# Shaping a minibinder for a Campylobacter GGDEF domain-containing protein

The target is a GGDEF domain-containing protein from Campylobacter.

Target sequence, possibly a single domain of the protein: NRRYFYQDIEEYVQTAEELDEPYAFAMLDIDHFKKINDTYGHDGGDKILKSLAKILTDNTKGSDVVARFGGEEFCVVLKKIAKEEAIKFFVNLRAKVAENVVMIKDKPVRVTVSIGISFGKGHCEIDDMLEAGDSALYVAKENGRNRVEIAL

Starting minibinder, 72 residues: QTAEEISEELRALAGSDELDAIIDALIEGKIDISEALNEIEAVAREEGHSQETIDDMFVLLVRLDSALKAEQ

Predicted starting complex, target first:
Amino acid sequence: NRRYFYQDIEEYVQTAEELDEPYAFAMLDIDHFKKINDTYGHDGGDKILKSLAKILTDNTKGSDVVARFGGEEFCVVLKKIAKEEAIKFFVNLRAKVAENVVMIKDKPVRVTVSIGISFGKGHCEIDDMLEAGDSALYVAKENGRNRVEIAL
Amino acid sequence: QTAEEISEELRALAGSDELDAIIDALIEGKIDISEALNEIEAVAREEGHSQETIDDMFVLLVRLDSALKAEQ
């Protein structure tokens, strides 16, 4: 949950800010996840969650942080990465999720994600970074889902 | 590197009126970087650009946005 994520990254964020080390945060949410559960049951939804988790872990470094924040929300911290490279990573991650096929009871199922990106460099608190990412995620959903939004 | 220099490089990769229009809109402040990235992705893929070229466009677009803000 959100509190455990804070515990996992608080020391890193403090150290990275002290060392002026660039890093990026993203909040991700599976589009229309309730519809997936309604259509394929919770077992089907669990397969989708596991598939997304695998895509995230397969495409991040071992030093990066991937955490599940809630029912269909995931958080990613990319360490030691420039802003443009992080944005490239998440734009391409969105496409990779959209193209991925999960077999649920022999039926091919696709989902998309909405992504809100924020950067901690120059921010005063980890809460502000998380809130910025969450607000950008909200905008991504409002603008049609299956898209990336970058926090101001 | 100046915003003008970055935009020239980006347009050379883009090579189309539709992609140039997105670049123009960002420079003019009519769209923000998030909208520009999503539109560039969609149009460049439709026009058949390689993934390597599309990745270069993403990077240049972000650098362009940063340079524009720094030059204001």
């Amino acid at each position: 949950n959100r509190r455990y994520f804070y515990q996992d990254i608080e020391e890193y964020v403090q150290t990275a800010e002290e060392l002026d080390e660039p890093y990026a945060f993203a909040m991700l949410d599976i589009d229309h996840f309730k519809k997936i559960n309604d259509t394929y049951g919770h077992d089907g939804g669990d397969k989708i969650l596991k598939s997304l988790a695998k895509i995230l872990t397969d495409n991040t470094k071992g030093s990066d942080v991937v955490a599940r924040f809630g029912g269909e929300e995931f958080c990613v911290v990319l360490k030691k990465i420039a802003k443009e490279e992080a944005i490239k990573f998440f734009v391409n991650l969105r496409a990779k999720v959209a193209e991925n096929v999960v077999m649920i009871k022999d039926k091919p199922v696709r989902v998309t994600v909405s992504i809100g990106i924020s950067f901690g460099k120059g921010h005063c608190e980890i809460d502000d970074m998380l809130e910025a990412g969450d607000s950008a995620l909200y905008v991504a959903k409002e603008n049609g889902r299956n898209r990336v939004e970058i926090a101001l | 590197q100046t915003a003008e220099e970055i935009s020239e490089e980006l347009r050379a990769l883009a090579g189309s009126d539709e992609l140039d229009a997105i670049i123009d809109a960002l420079i003019e402040g009519k769209i923000d970087i998030s909208e520009a990235l999503n539109e560039i992705e969609a149009v460049a893929r439709e026009e058949g650009h390689s993934q390597e070229t599309i990745d270069d466009m993403f990077v240049l677009l972000v650098r362009l946005d940063s340079a524009l803000k720094a030059e204001q």

Every structure and every gain or loss in binding described here comes from a computer prediction, and none has been measured.

## Helices 3 and 4 and a neighboring loop

What happens with V59F, which puts an aromatic ring on the binder's helix 4, where Val59 rests against the target's Glu84?

Result: The candidate is predicted to bind more weakly than the starting design, so valine stays. The binder adopts a different pose, with Phe59 against the target's Lys83, Ile87, Phe119 and Ile150. The ring may be too bulky for the original site, finding hydrophobic partners only in a less favorable arrangement.

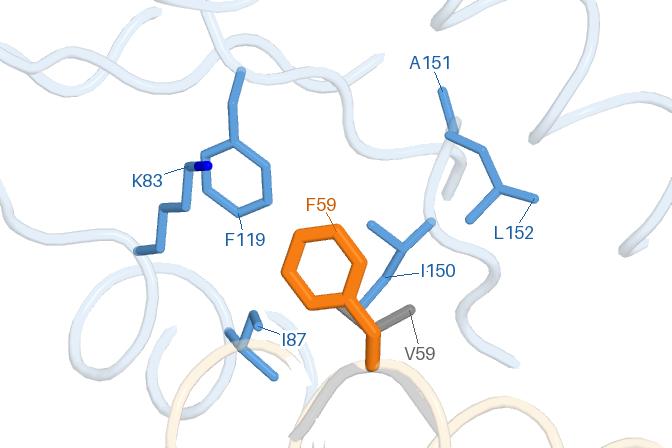
V59F with the previous binder superimposed, showing the old side chain in gray, the new one in orange, and target residues including Lys83, Ile87, Phe119 and Ile150 in blue. In every panel, a dashed line is a polar contact in that particular model; the description keeps to bonds found in a majority of the models.

The binder's Asp32 lies in a loop, close to another negative charge, the target's Glu149. What does reversing its charge with D32R do?

Result: A large loss of affinity is predicted, and Asp32 is retained. The binder can no longer be placed on the target with confidence. The starting contacts do not explain this, since charge alone would favor arginine beside a glutamate.

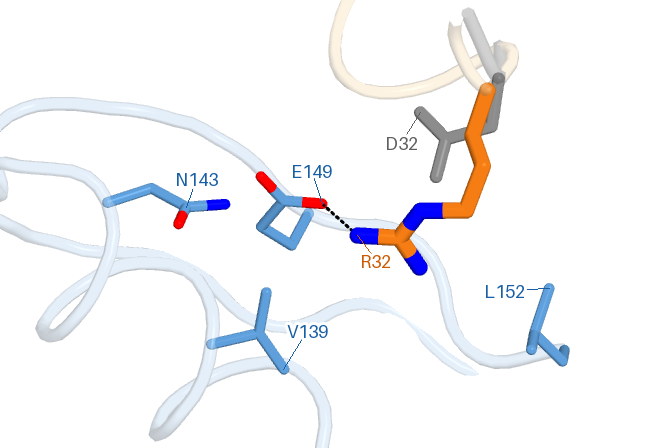
D32R with the target's Val139, Asn143, Glu149 and Leu152.

On the binder's helix 3, Glu41 lies against the target's Val91 and forms a salt bridge with its Arg94. How does the neutral counterpart, E41Q, compare?

Result: This change is predicted to impair binding severely and is dropped. No reliable binding arrangement emerges. Glutamine has nearly the size and shape of glutamate, which suggests that the negative charge facing Arg94 is what matters.

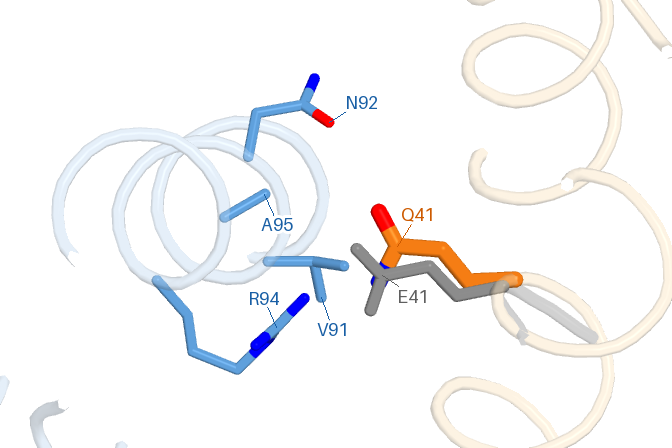
E41Q overlaid on the earlier design's pose, beside the target's Val91, Asn92, Arg94 and Ala95.

Back on helix 4, the binder's Asp55 touches the target's Lys88 and hydrogen bonds to its Asn92. How does D55Y fare?

Result: Binding is predicted to be far weaker, so the starting design remains the best so far. The complex has no well-defined structure. A tyrosine ring probably cannot reproduce aspartate's short reach to Asn92, and it also removes a negative charge from beside the lysine.

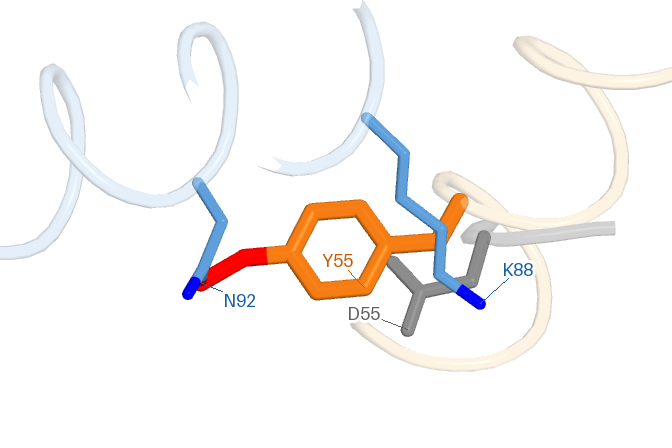
D55Y with the target's Lys88 and Asn92.

What about V59I, which adds a single carbon to the binder's Val59 where it meets the target's Glu84?

Result: The candidate is predicted to bind more tightly and becomes the best design so far. Ile59 keeps the contact with the target's Glu84 and also reaches its Glu85 and Lys88. Although these residues have charged tips, their stems are hydrocarbon and can support a nonpolar neighbor. Isoleucine seems to cover more of that surface than valine, without the bulk of an aromatic ring.

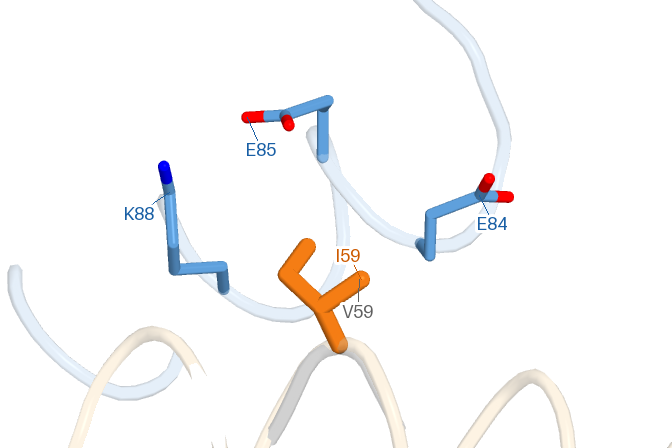
V59I with the target's Glu84, Glu85 and Lys88.

## The rim of the interface and beyond

The binder's Asp17, in helix 2, makes no consistent contact with the target. With Ile59 now in place, does D17P make a difference?

Result: The change is predicted to be tolerated, leaving binding about the same, and it is not carried forward. Pro17 has no lasting contact with the target either. Proline restricts the backbone, but any local effect apparently does not reach the interface.

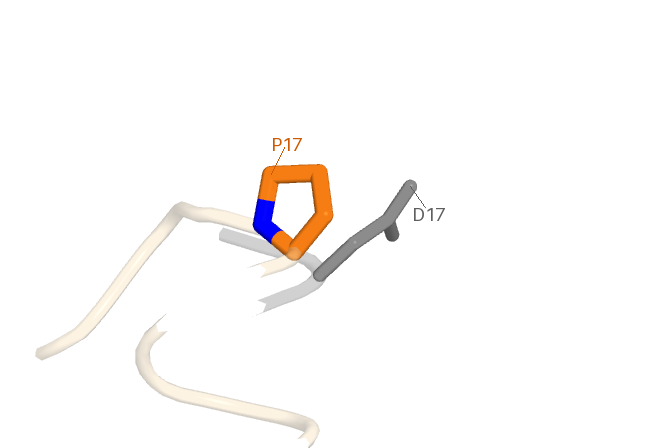
D17P, with no target residue near enough to be drawn.

Toward the end of helix 4, the binder's Ser66 only grazes the target's Lys83. What does a long, positive side chain do here, in S66K?

Result: S66K is expected to reduce affinity, and serine stays. Lys66 finds no stable partner on the target, although elsewhere the binder's Glu35 regains a salt bridge to the target's Arg147 that was present in the starting design. Repulsion from Lys83 is possible, but the contacts offer no clear explanation.

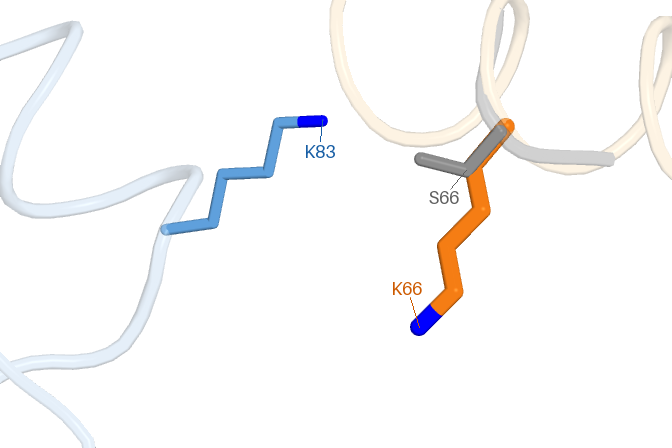
S66K with the target's Lys83.

## Helix 4 along the target's helix

In the best design so far, the binder's Asp55 still lies against the target's Lys88 and hydrogen bonds to its Asn92. How does D55Y behave with isoleucine one turn away at position 59?

Result: Once again, the change is predicted to be highly damaging and is discarded. The binder's placement becomes uncertain. The extra packing from Ile59 evidently cannot make up for replacing the small, charged aspartate with a ring.

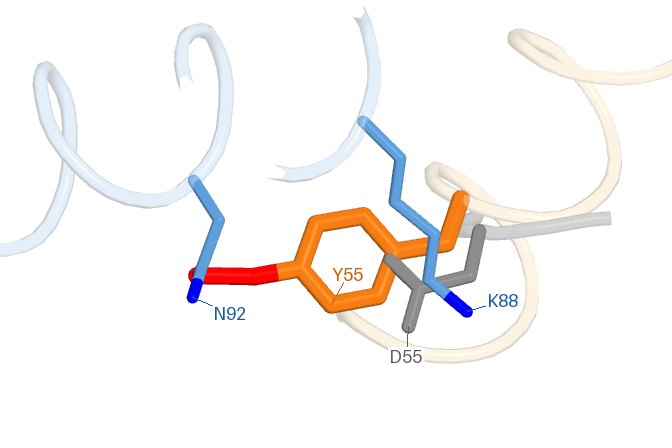
D55Y in the Ile59 design, with the target's Lys88 and Asn92.

The binder's Ile59 nestles among the target's Glu84, Glu85 and Lys88. What happens when I59Y offers these charged residues a ring tipped with a hydroxyl group?

Result: Much weaker binding is predicted, so Ile59 is kept. The binder shifts, Tyr59 settles against the target's Ile150 and Leu152, and the binder's Ile33 loses its own contact with Ile150. Both aromatics tried at position 59 end up away from Glu84, suggesting that the original site suits a smaller, aliphatic side chain.

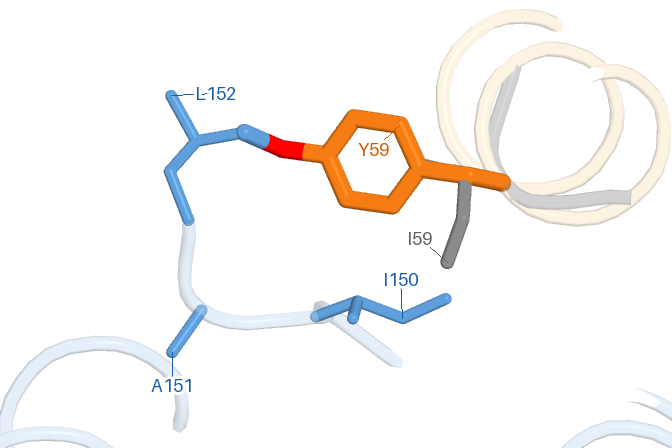
I59Y with the previous binder superimposed, beside the target's Ile150, Ala151 and Leu152.

Methionine is slimmer and more flexible than tyrosine. How does D55M fare in place of the binder aspartate that meets the target's Lys88 and Asn92?

Result: It is predicted to weaken binding greatly, and Asp55 remains. No convincing docked arrangement is found. Since a flexible chain fares badly too, the shape of a ring is unlikely to be the whole problem. The position probably depends on aspartate's small size, charge or hydrogen bonding, which these changes do not separate.

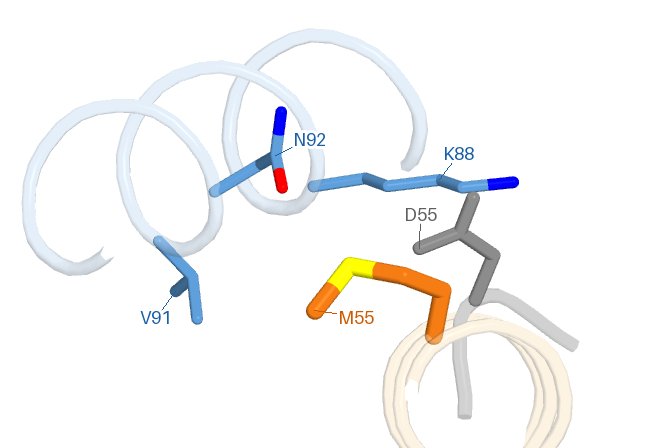
D55M with the target's Lys88, Val91 and Asn92.

## Around the target's Val91

The binder's Glu41 touches the target's Val91 and pairs with its Arg94. What if E41D keeps the charge but shortens the side chain by one carbon?

Result: The change is predicted to improve binding, and it joins V59I in the best design so far. Asp41 keeps both the Val91 contact and the Arg94 salt bridge, so the contacts alone do not account for the gain. A shorter side chain may give up less freedom when it forms the same bridge. Taken with E41Q, this points to a position that needs an acid and prefers a short one.

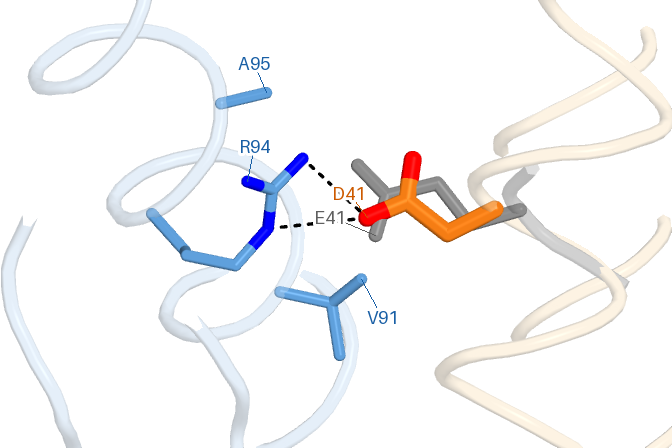
E41D with the target's Val91, Arg94 and Ala95.

From helix 4, the binder's Phe58 presses against the target's Lys88 and Val91. What comes of trading its ring for a smaller, branched side chain with F58I?

Result: F58I is expected to enhance affinity, making E41D/F58I/V59I the best design so far. Ile58 touches the same target residues, and the binder's Arg45 now rests against the target's Ala95. One plausible reading is that isoleucine preserves the hydrophobic contact while letting the surrounding surfaces fit together more closely.

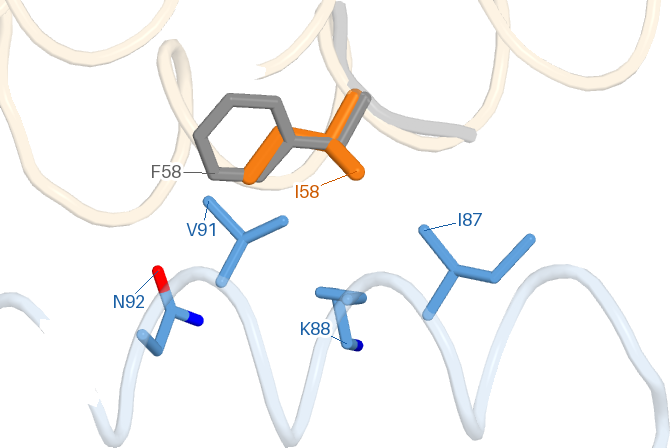
F58I with the target's Ile87, Lys88, Val91 and Asn92.

The binder's Ile58 now sits against a positive residue, the target's Lys88, as well as its Val91. How does a negative charge do there, in I58D?

Result: The candidate is predicted to bind far more weakly and is set aside. The binder takes up another pose, in which Asp58 merely brushes the target's Glu84 and Ile87. The original site probably presents a nonpolar surface, made of valine and the lysine's stem, where stripping water from a carboxylate would be costly.

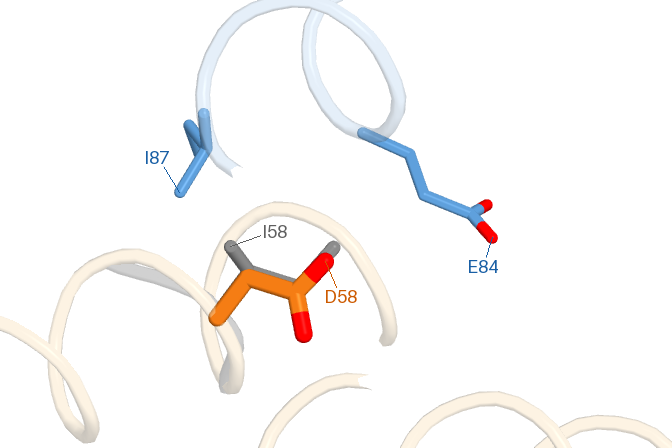
I58D with the previous binder superimposed, beside the target's Glu84 and Ile87.

And what of I58R, which puts a long stem with a positive tip where the binder's Ile58 meets the target's Lys88 and Val91?

Result: A steep drop in affinity is expected, so Ile58 stays. The prediction does not settle on a trustworthy complex. Arginine may be repelled by Lys88, but with both charges faring badly, the simpler inference is that this position needs a hydrophobic side chain.

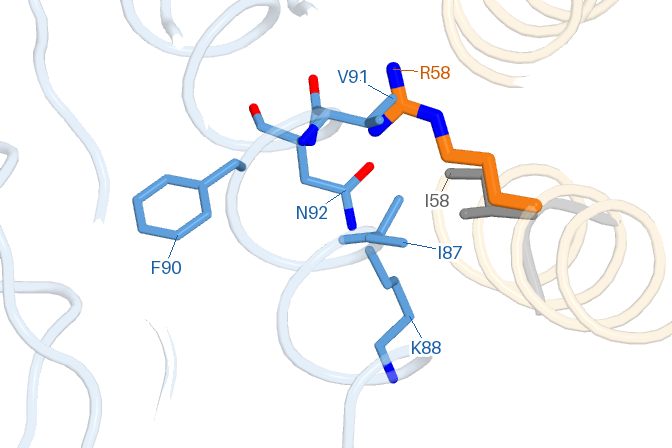
I58R overlaid on the earlier design's pose, with the target's Ile87, Lys88, Phe90, Val91 and Asn92.

## Helix 3 against the target's strand

The binder's Asn38 leans on the target's Arg147 and hydrogen bonds to the backbone of its Val148. What does another polar side chain do in its place, with N38H?

Result: The change is predicted to be very damaging and is not kept. The binder docks differently, leaving His38 without a regular target contact. A hydrogen bond to backbone demands a particular distance and angle, and histidine's ring may be unable to match the geometry of asparagine's amide.

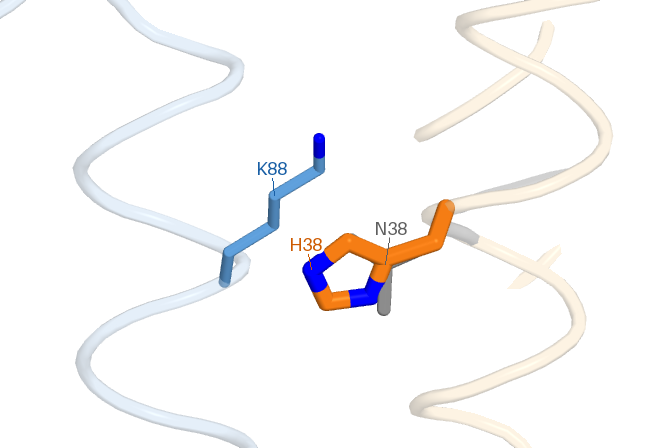
N38H with the previous binder superimposed, beside the target's Lys88.

One turn away, the binder's Ser34 touches and hydrogen bonds to the target's Glu149, and also bonds to the backbone of its Ile150. How does the longer polar side chain of S34Q compare?

Result: Binding is predicted to weaken sharply, and serine is retained. In the altered pose, Gln34 contacts and hydrogen bonds to the target's Asn92, on a helix instead of the strand. Glutamine is probably too long to fit where serine tucks against the backbone.

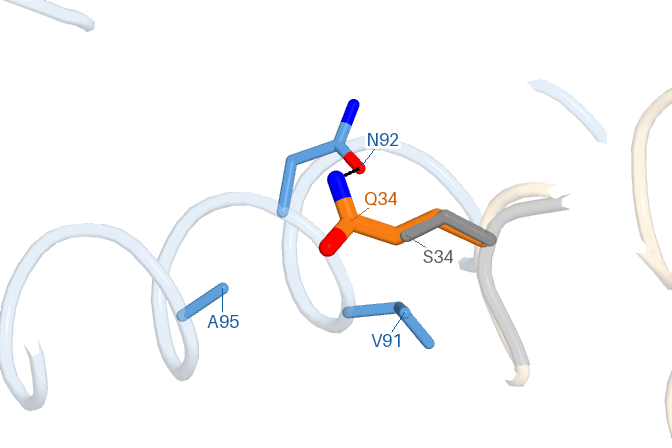
S34Q with the previous binder superimposed, beside the target's Val91, Asn92 and Ala95.

What if N38V puts a compact, nonpolar residue in place of the binder's Asn38, next to the target's Arg147 and the backbone of Val148?

Result: This candidate is predicted to bind much more weakly, so Asn38 stays. The pose changes, and Val38 has no persistent partner on the target. Valine's side chain cannot form hydrogen bonds, which, together with N38H, suggests that a well-placed bond to Val148 helps hold the binder in register.

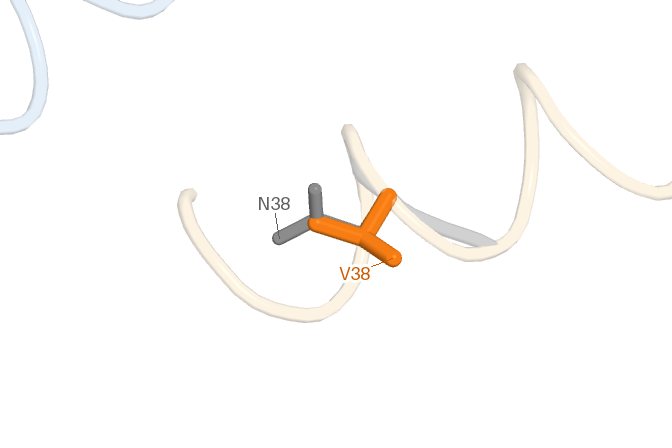
N38V with the previous binder superimposed and no target residue close enough to show.

The binder's Ser34 bonds to the target's acidic Glu149 and to the backbone of its Ile150. What happens when S34K brings in a positive charge?

Result: S34K is predicted to impair binding heavily and is left out. The binder has no dependable position on the target. Lysine could in principle pair with Glu149, but like glutamine it is probably too long to preserve serine's close approach to the strand.

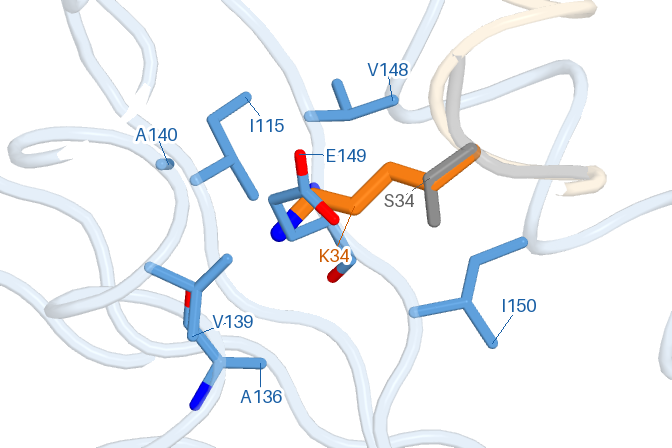
S34K overlaid on the earlier design's pose, with target residues including Val139, Val148, Glu149 and Ile150.

## The interface as a whole

The best design overall is E41D/F58I/V59I, which is predicted to bind far more tightly than the starting design and has a confidently modelled interface.

Final sequence: QTAEEISEELRALAGSDELDAIIDALIEGKIDISEALNEIDAVAREEGHSQETIDDMIILLVRLDSALKAEQ

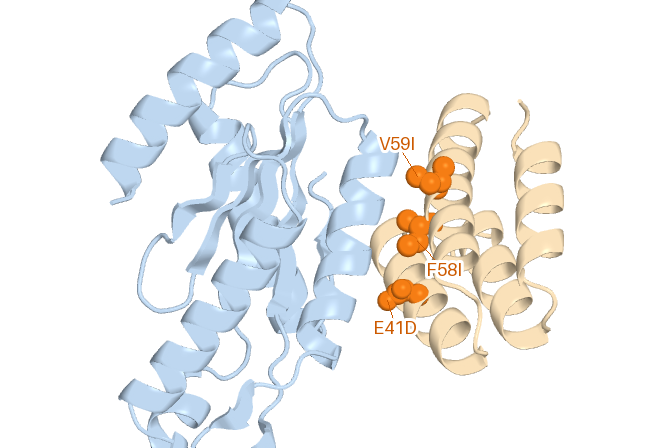
The final complex, with the target in pale blue, the binder in pale orange, and the side chains changed by E41D/F58I/V59I as orange spheres.

Along the target's helix, the predictions favor medium-sized, branched hydrophobic side chains. Isoleucine is the best residue tried at binder position 58, against the target's Lys88 and Val91, and at 59, against its Glu84, Glu85 and Lys88. Short acids are favored beside this patch, with the binder's Asp41 pairing with the target's Arg94 and the binder's Asp55 bonding to the target's Asn92. At the target's strand, the preference is for the binder's small, polar Ser34 and Asn38, both of which hydrogen bond to backbone.

Other binder residues complete the modelled interface, though no change tests them. Ile33 covers the target's Ile150, Leu37 and Val62 meet its Ile87, Arg45 and Gln51 bond to its Asn92, and Arg63 forms a salt bridge with its Glu84.

The predictions argue against aromatics at binder position 59, either charge at 58, loss of the acid at 41 or 55, long side chains at 34, and histidine or valine at 38. They also disfavor lysine at 66 and arginine at 32. A nearby opposite charge on the target is a poor guide by itself, as D32R, I58D and S34K illustrate. What the predictions favor against this target is keeping the chemical character of each contact while fine-tuning the size of the side chain.